User: The target is a reverse transcriptase zinc-binding domain-containing protein from Acorus.

Target sequence: MRSQEGNSLLANRKPILYTWKLPCKIKIFLWLVLQGQLLTKVYRAKWRPSELMNCALCGEMPESIEHLLLTCHRAVRFWDRFGTMAGFRCQFHNLNELWEVMFERLIQGEKSIQARFWCIVVPADLWALWRARNALIFRNQTFYMENLWEDSLFLLKDWGRYLVGARTFVTLVSYK

Starting minibinder: MKKLQRSLEIGLEYFIANEDDPDDVEIGKNIFSRFKRIKREAKNGMDPDDVIDLMDEFLYLLE

Computed backbone of the complex, before any changes:
């Protein structure tokens, strides 16, 4: 559920978005997710009422943004595996919970290794889920959890050049 | 659809204006140019179903 407080938090956090050291395309993706405007099948159905809305990952539920990224059983397994490896709670029921955790960590800024970690991990995981979804729809690829996991670790390693703490985490997770 | 296009325009302008890396600025400008082409085609009477397909492709090619 998106609340009045969530919108106020976003408005007050726009200057902090300058400190996001991610590729422009990822920032745009995150912006659309934050606005609730990622073009999932549920969102597309507004203009194509006959379109099948079943989630590309599971085939069982309508593909809303929150379903695809957070509550789909395949997304839940992905986040749960990540939470186990990272030692953090990574189960979110809606986008507001996710953004509150991420923005709270961003306020802690450059001084906290945990804040730098969340600045990379959450975007990488969301992006990896989006890419896995697109591979199913546009490239006719089969979903494999290991591919999703390996893709997320690759993104963490690649983007970790922007943040020391994220690189250290990727090194640690890679040896487990 | 107009709300999505407006959000994309605001976000792209904001992040391009605030990006320090010149290579990322150039990438962002290319993304913006592709978006502006889609917006122009939609304004010129393109079938709404085709606009949706172009937006899907645009968002997919962000990969």
């Amino acid at each position: 559920m998106r609340s009045q407080e969530g919108n106020s938090l976003l408005a007050n956090r726009k200057p902090i978005l300058y400190t996001w050291k991610l590729p422009c395309k990822i920032k745009i993706f995150l912006w659309l997710v934050l606005q609730g405007q990622l073009l999932t099948k549920v969102y597309r159905a507004k203009w194509r009422p006959s379109e099948l809305m079943n989630c590309a990952l599971c085939g069982e539920m309508p593909e809303s943004i929150e379903h695809l990224l957070l509550t789909c059983h395949r997304a839940v397994r992905f986040w749960d595996r990540f939470g186990t490896m990272a030692g953090f709670r990574c189960q979110f029921h809606n986008l507001n919970e996710l953004w509150e955790v991420m923005f709270e960590r961003l306020i802690q800024g450059e001084k906290s290794i945990q804040a730098r970690f969340w600045c990379i991990v959450v975007p990488a995981d969301l992006w990896a889920l989006w890419r896995a979804r697109n591979a199913l729809i546009f490239r006719n690829q089969t979903f494999y959890m290991e591919n999703l996991w390996e893709d997320s670790l690759f993104l963490l390693k690649d983007w970790g050049r922007y943040l020391v703490g994220a690189r250290t985490f990727v090194t640690l997770v890679s040896y487990k | 659809m107009k709300k999505l296009q407006r959000s994309l325009e605001i976000g792209l302008e904001y992040f391009i204006a605030n990006e320090d890396d010149p290579d990322d600025v150039e990438i962002g400008k290319n993304i913006f140019s592709r978006f502006k082409r889609i917006k122009r085609e939609a304004k010129n009477g393109m079938d709404p179903d085709d606009v949706i397909d172009l937006m899907d492709e645009f968002l997919y090619l962000l990969e």

Advisor: All structures and binding effects here are computed, and would need experiments to confirm them.

User: The first step is Glu63Gln, at the binder's tail. The starting design has no reliable pose, so Glu63 has no known partners. What is the binding consequence?

Advisor: Reduced binding is predicted. The variant has no reliable pose either, so contacts cannot explain the drop. The start remains the baseline.

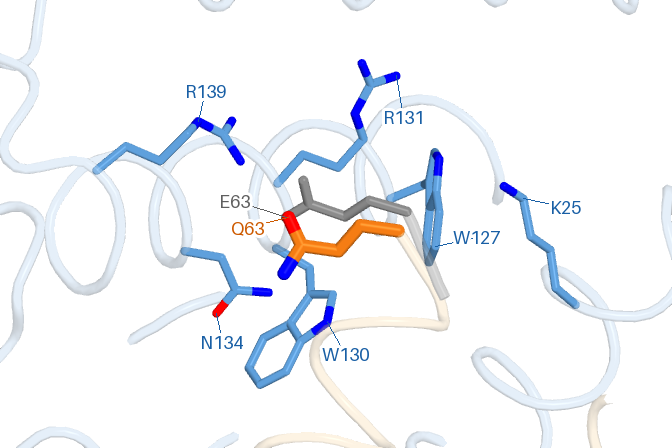
Glu63Gln near target Lys25, Asn134 and Arg139, with the old side chain gray, the new one orange and target residues blue. Here and below, any dashes link polar atoms that lie close in one sampled model; the text follows the consensus of the predictions, so the two can differ.

User: Binder Leu12, in helix 1, likewise has no assignable contacts. Would Leu12Tyr be worth keeping?

Advisor: Yes, predicted binding improves greatly, and this becomes the baseline. A definite pose emerges, with Tyr12 against target Ile28 and Trp31. The larger aromatic ring may help seat the helix on this hydrophobic patch.

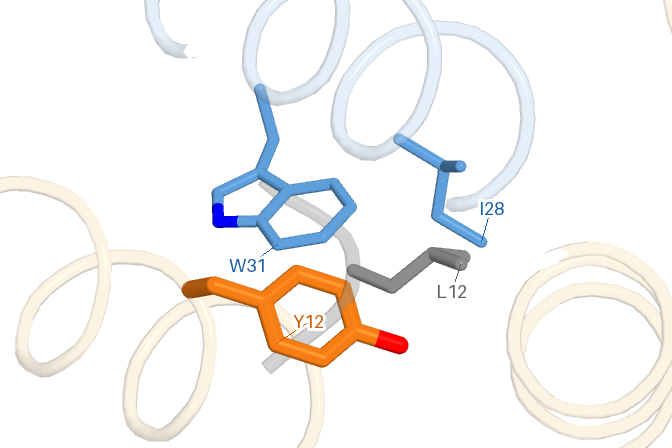
Leu12Tyr with target Ile28 and Trp31, the old binder laid onto the new pose.

User: In helix 1, binder Ser7 grazes target Leu9, and Gly11 has no steady partner. After Ser7Ile/Gly11Tyr, how well does it bind?

Advisor: Far less well, by prediction, and the pose becomes uncertain. The added bulk may crowd the interface, though neither mutation can be blamed separately.

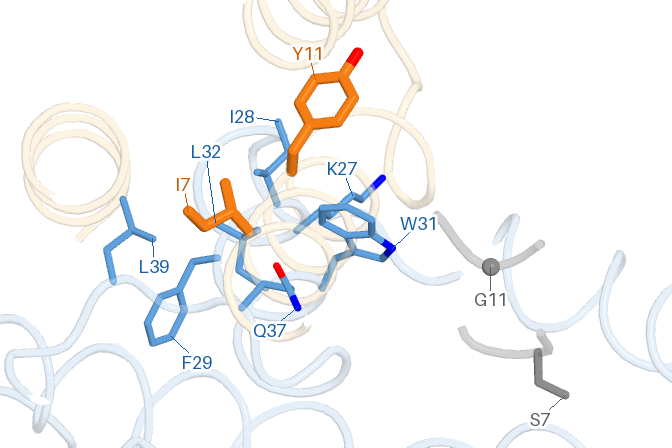
Ser7Ile/Gly11Tyr laid onto the earlier pose, near target Ile28, Trp31 and Leu32.

User: What does Gly11Ala alone do, at that same contact-free glycine?

Advisor: It sharply reduces predicted binding, again leaving no dependable pose. Since both replacements go with a steep fall, the helix probably needs a close fit here, with no room for even a methyl group.

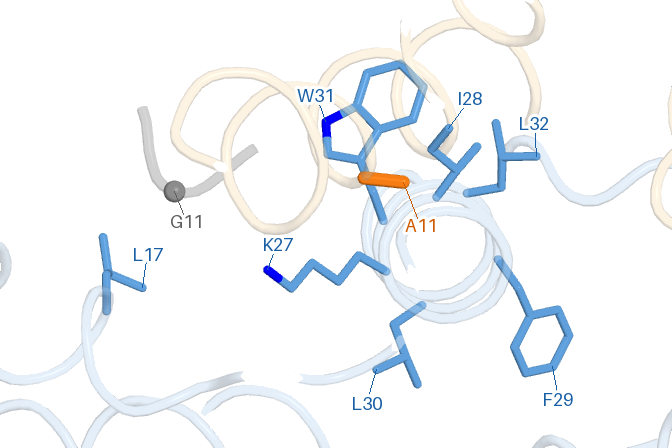
Gly11Ala laid onto the earlier pose, near target Lys27, Ile28 and Trp31.

User: Binder Tyr14, in helix 1, rests on target Leu10 and Leu17. Is Tyr14Trp worth adopting?

Advisor: Not especially; predicted binding barely changes, so Tyr14 stays. Tryptophan keeps target Leu10 and trades Leu17 for Lys14, suggesting that either ring can cover this surface.

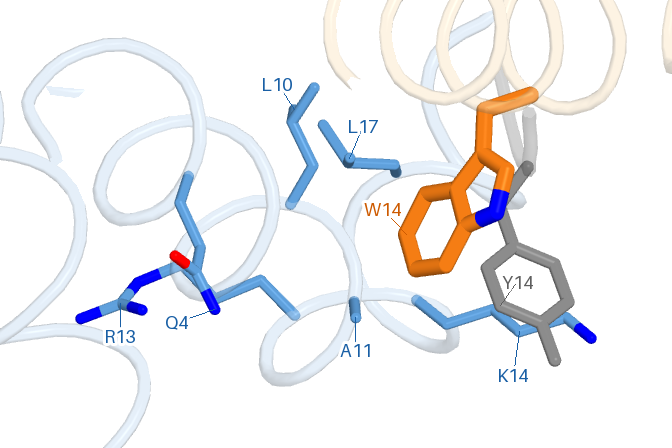
Tyr14Trp beside target Leu10, Lys14 and Leu17.

User: Binder Val51, in helix 3, leans on target Trp47. How well does Val51Leu bind?

Advisor: Probably about as well as the baseline, which is retained. Leucine meets the same tryptophan in the model, and its extra carbon apparently adds little.

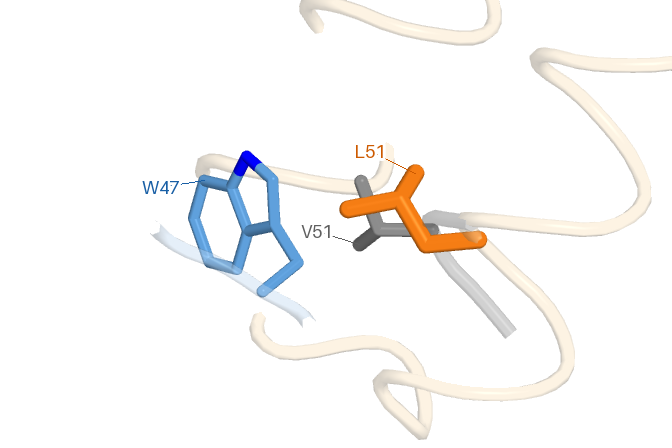
Val51Leu beside target Trp47.

User: Binder Asp24, in helix 2, sits against target Pro23 and Cys24 and hydrogen-bonds to that cysteine's backbone. What follows from Asp24Met?

Advisor: Much weaker predicted binding, with no settled pose. Methionine cannot replace a carboxylate as a hydrogen-bond acceptor, so a polar anchor is probably lost.

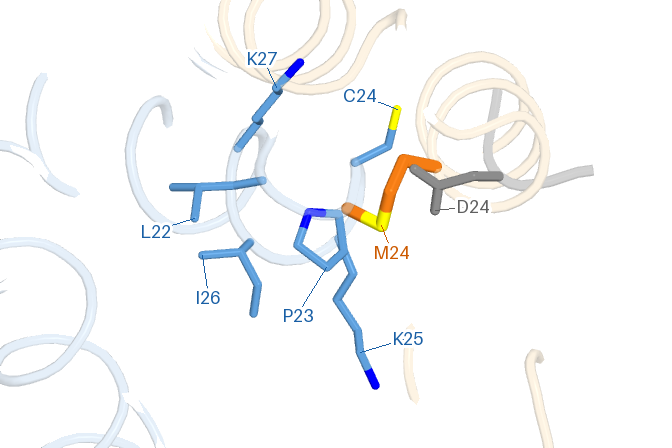
Asp24Met laid onto the earlier pose, near target Pro23, Cys24 and Lys25.

User: Binder Met55, in helix 3, nestles among target Leu39, Tyr43, Arg44 and Trp47. Would Met55Phe be worth keeping?

Advisor: No, computed binding declines steeply and the pose becomes unreliable. Flexible methionine can bend to fit among these residues, whereas a rigid ring probably cannot.

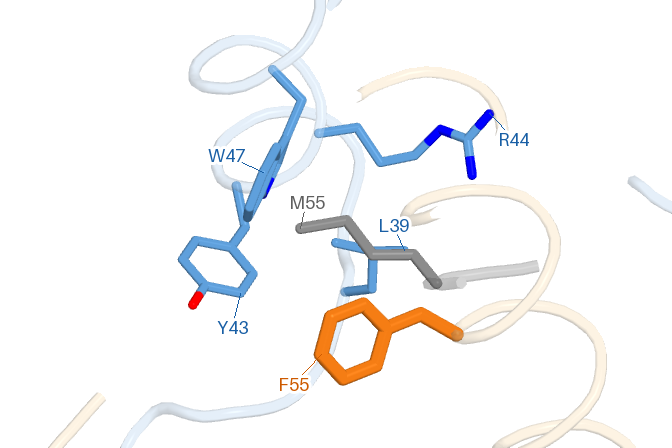
Met55Phe among target Leu39, Tyr43, Arg44 and Trp47.

User: Binder Asn18, in the loop after helix 1, lies against target Tyr18. How does the design bind after Asn18Asp?

Advisor: Much less well in the prediction, with no clear placement on the target. The shape hardly changes, so the likely cost is putting a charge against an aromatic ring or losing the amide's hydrogen-bond donor.

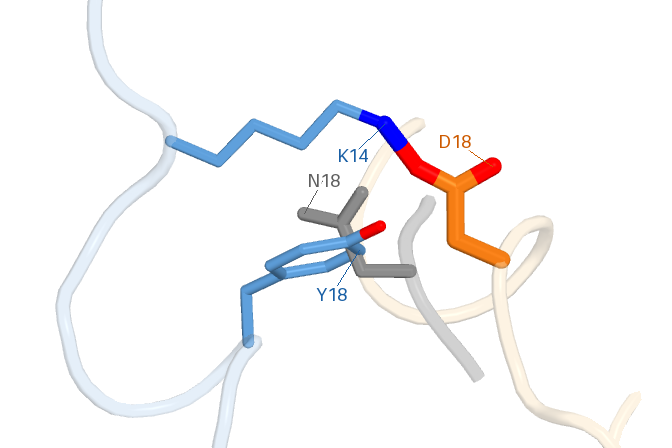
Asn18Asp near target Lys14 and Tyr18.

User: In helix 1, binder Arg6 has no steady partner, while Phe15 contacts target Leu17 and Lys27. What is the effect of Arg6Glu/Phe15Ile?

Advisor: Enhanced binding is predicted, and both mutations enter the baseline. Ile15 meets target Tyr18 and Lys27, Glu6 stays unengaged, and binder Leu59 loses target Leu39. Isoleucine may fit better, or the charge reversal may suit this lysine- and arginine-rich surface; the credit cannot be divided.

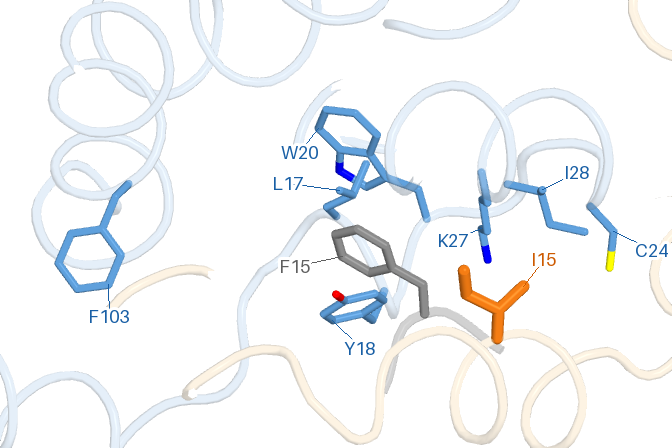
Phe15Ile near target Leu17, Tyr18 and Lys27.

User: Binder Gln5, in helix 1, only brushes target Gln35. Should Gln5Glu be kept?

Advisor: Yes, modelled binding improves, making this the baseline. Glu5 has no lasting target contact, but binder Phe32 now reaches target Ile28. Long-range attraction or a small shift in pose could be responsible, though the contacts don't settle it.

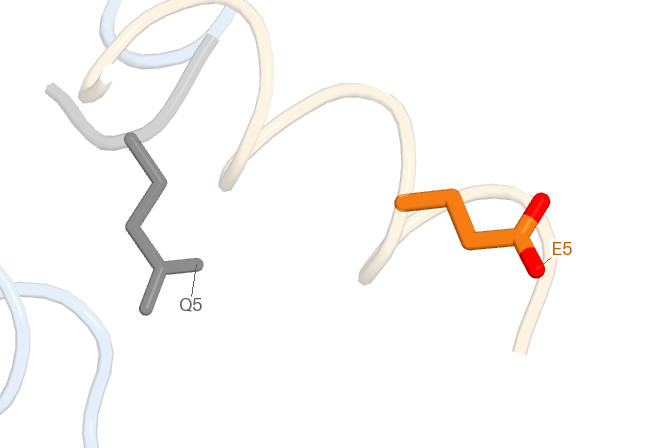
Gln5Glu, the old binder laid onto the new pose, with no target residue close enough to draw.

User: Binder Leu61, in helix 3, has just a glancing contact with target Lys25. How well does Leu61Ser bind?

Advisor: Far less well than the baseline, by prediction. Ser61 holds no target contact. Binder Leu4, Phe35 and Ala42 lose target Gln37, Leu39 and Trp47, respectively, while binder Asp53 gains a salt bridge to target Arg48 and binder Leu59 reaches target Leu38 and Leu39. Such scattered changes suggest that the leucine supports the binder's own helix packing.

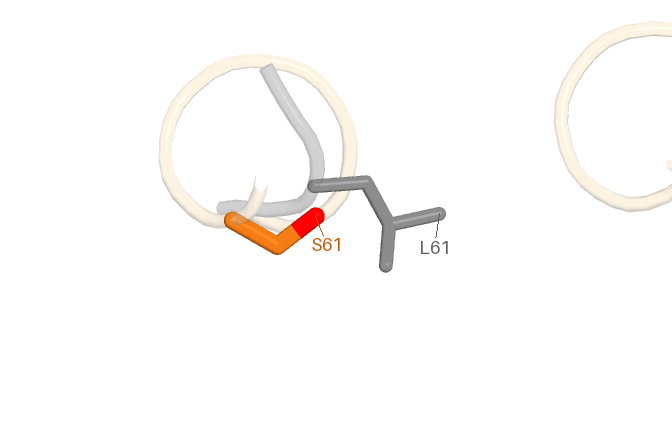
Leu61Ser, with no target residue close enough to draw.

User: Binder Asp20, in a loop, grazes target Lys21, and binder Leu59, in helix 3, rests on target Trp130 and Phe138. What does Asp20Lys/Leu59Phe do?

Advisor: It reduces predicted binding, so neither is kept. Lys20 has no steady partner, and Phe59 contacts target Leu32, Leu38, Leu39 and Trp130. Binder Glu63 gains target Trp127, Arg131 and Asn134, but binder Asp24, Phe35 and Met55 lose target Pro23, Leu39 and Tyr43, respectively. The ring may displace its neighbours, or the lysine may be repelled by the basic surface.

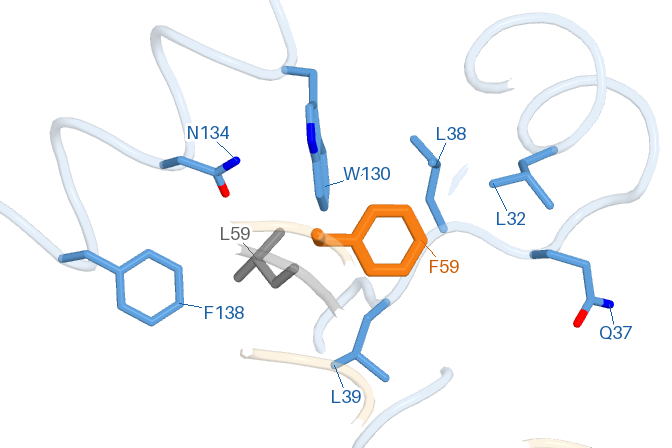
Leu59Phe among target Leu32, Leu38, Leu39 and Trp130.

User: Binder Ile15 now touches target Tyr18, Cys24, Lys27, Ile28 and Trp31. Is Ile15Leu worth adopting?

Advisor: Not particularly; computed binding is about the same, and Ile15 stays. Leu15 packs against target Lys27 and Trp31, and the backbones of binder residues 15 and 17 hydrogen-bond to that lysine. Binder Phe32 gains target Trp31, while binder Leu4 and Ser7 lose target Gln37 and Gln35, and binder Phe35 loses target Leu39. The gains and losses seem to cancel.

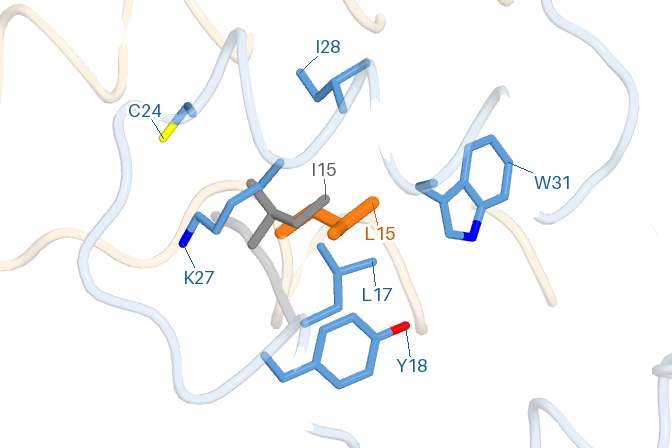
Ile15Leu near target Tyr18, Lys27 and Trp31.

User: Binder Asn30, in helix 2, has no steady contact with the target. How is binding after Asn30Asp?

Advisor: Probably much as before, so the baseline stands. Asp30 is equally unengaged in the model, suggesting that extra negative charge does not help everywhere.

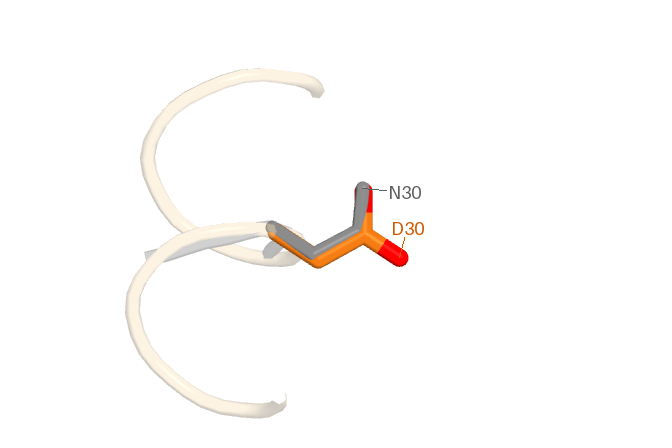
Asn30Asp, with no target residue close enough to draw.

User: Binder Glu63 now forms a salt bridge with target Arg139, and its backbone hydrogen-bonds to target Lys25. What is the consequence of Glu63Asp?

Advisor: Essentially unaltered binding is predicted, and Glu63 stays. Aspartate preserves both interactions and also touches target Asn134. Charge seems to matter more than length, which fits the earlier decline with glutamine, although that design lacked a reliable pose.

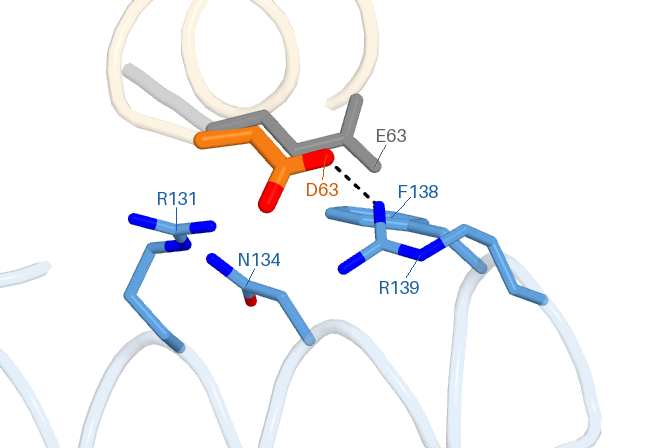
Glu63Asp near target Asn134 and Arg139.

User: Binder Glu19, in the loop after helix 1, lies against target Cys24. Would Glu19Pro be worth keeping?

Advisor: No, predicted binding declines. Pro19 loses that contact, although the backbone of binder Ala17 gains a hydrogen bond to target Lys27. Proline removes a charge and restricts the loop, and either could be the cost.

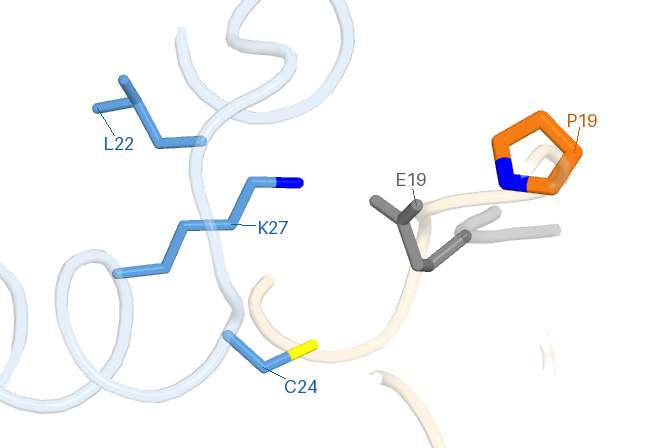
Glu19Pro near target Leu22, Cys24 and Lys27.

User: Which design comes out best, and what does this target want from a binder?

Advisor: The best carries Gln5Glu/Arg6Glu/Leu12Tyr/Phe15Ile. It has a confidently modelled interface and is predicted to bind far better than the start.

Final sequence: MKKLEESLEIGYEYIIANEDDPDDVEIGKNIFSRFKRIKREAKNGMDPDDVIDLMDEFLYLLE

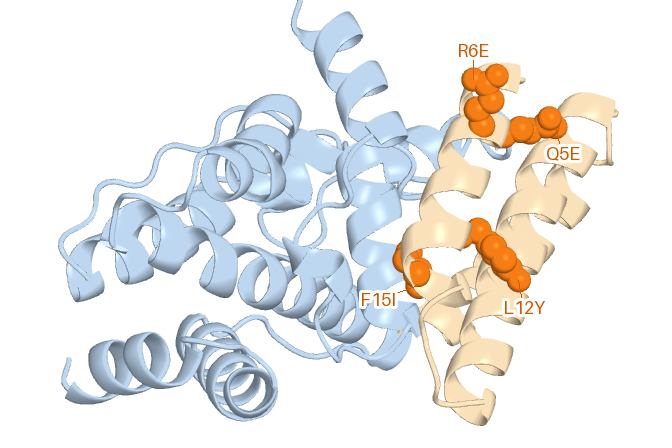
The final complex, with the target pale blue, the binder pale orange and side chains that differ from the start as orange spheres.

The predictions favor a broad hydrophobic face. Binder position 14 takes an aromatic ring by target Pro15 and Tyr18, and position 15 takes isoleucine or leucine by target Lys27 and Trp31. Binder Ile31 and Phe32 cover target Ile28, while binder Phe35 and Phe58 cover target Leu32 and Leu39. Target Trp47 suits flexible or aliphatic partners, including binder Met55, Val51 and Ile52, and target Trp130 meets binder Leu59 and Leu62. Binder Tyr12 brings the large gain, although it has no steady target contact in the final model.

They also favor well-placed acids: binder Asp24 at the backbone of target Cys24, and binder Asp49, Asp56 and Glu63 opposite target Arg48, Arg44 and Arg139, respectively. The pairings at 49 and 56 are untested by mutation. Glutamate at binder position 5, and possibly 6, appears to help indirectly.

In the binder, the predictions argue against enlarging Gly11, charging Asn18, putting proline at 19, exchanging the acid at 24 for a hydrophobic side chain, placing a rigid ring at 55, or making Leu61 small and polar. Even positions with little direct target contact can be among the least tolerant.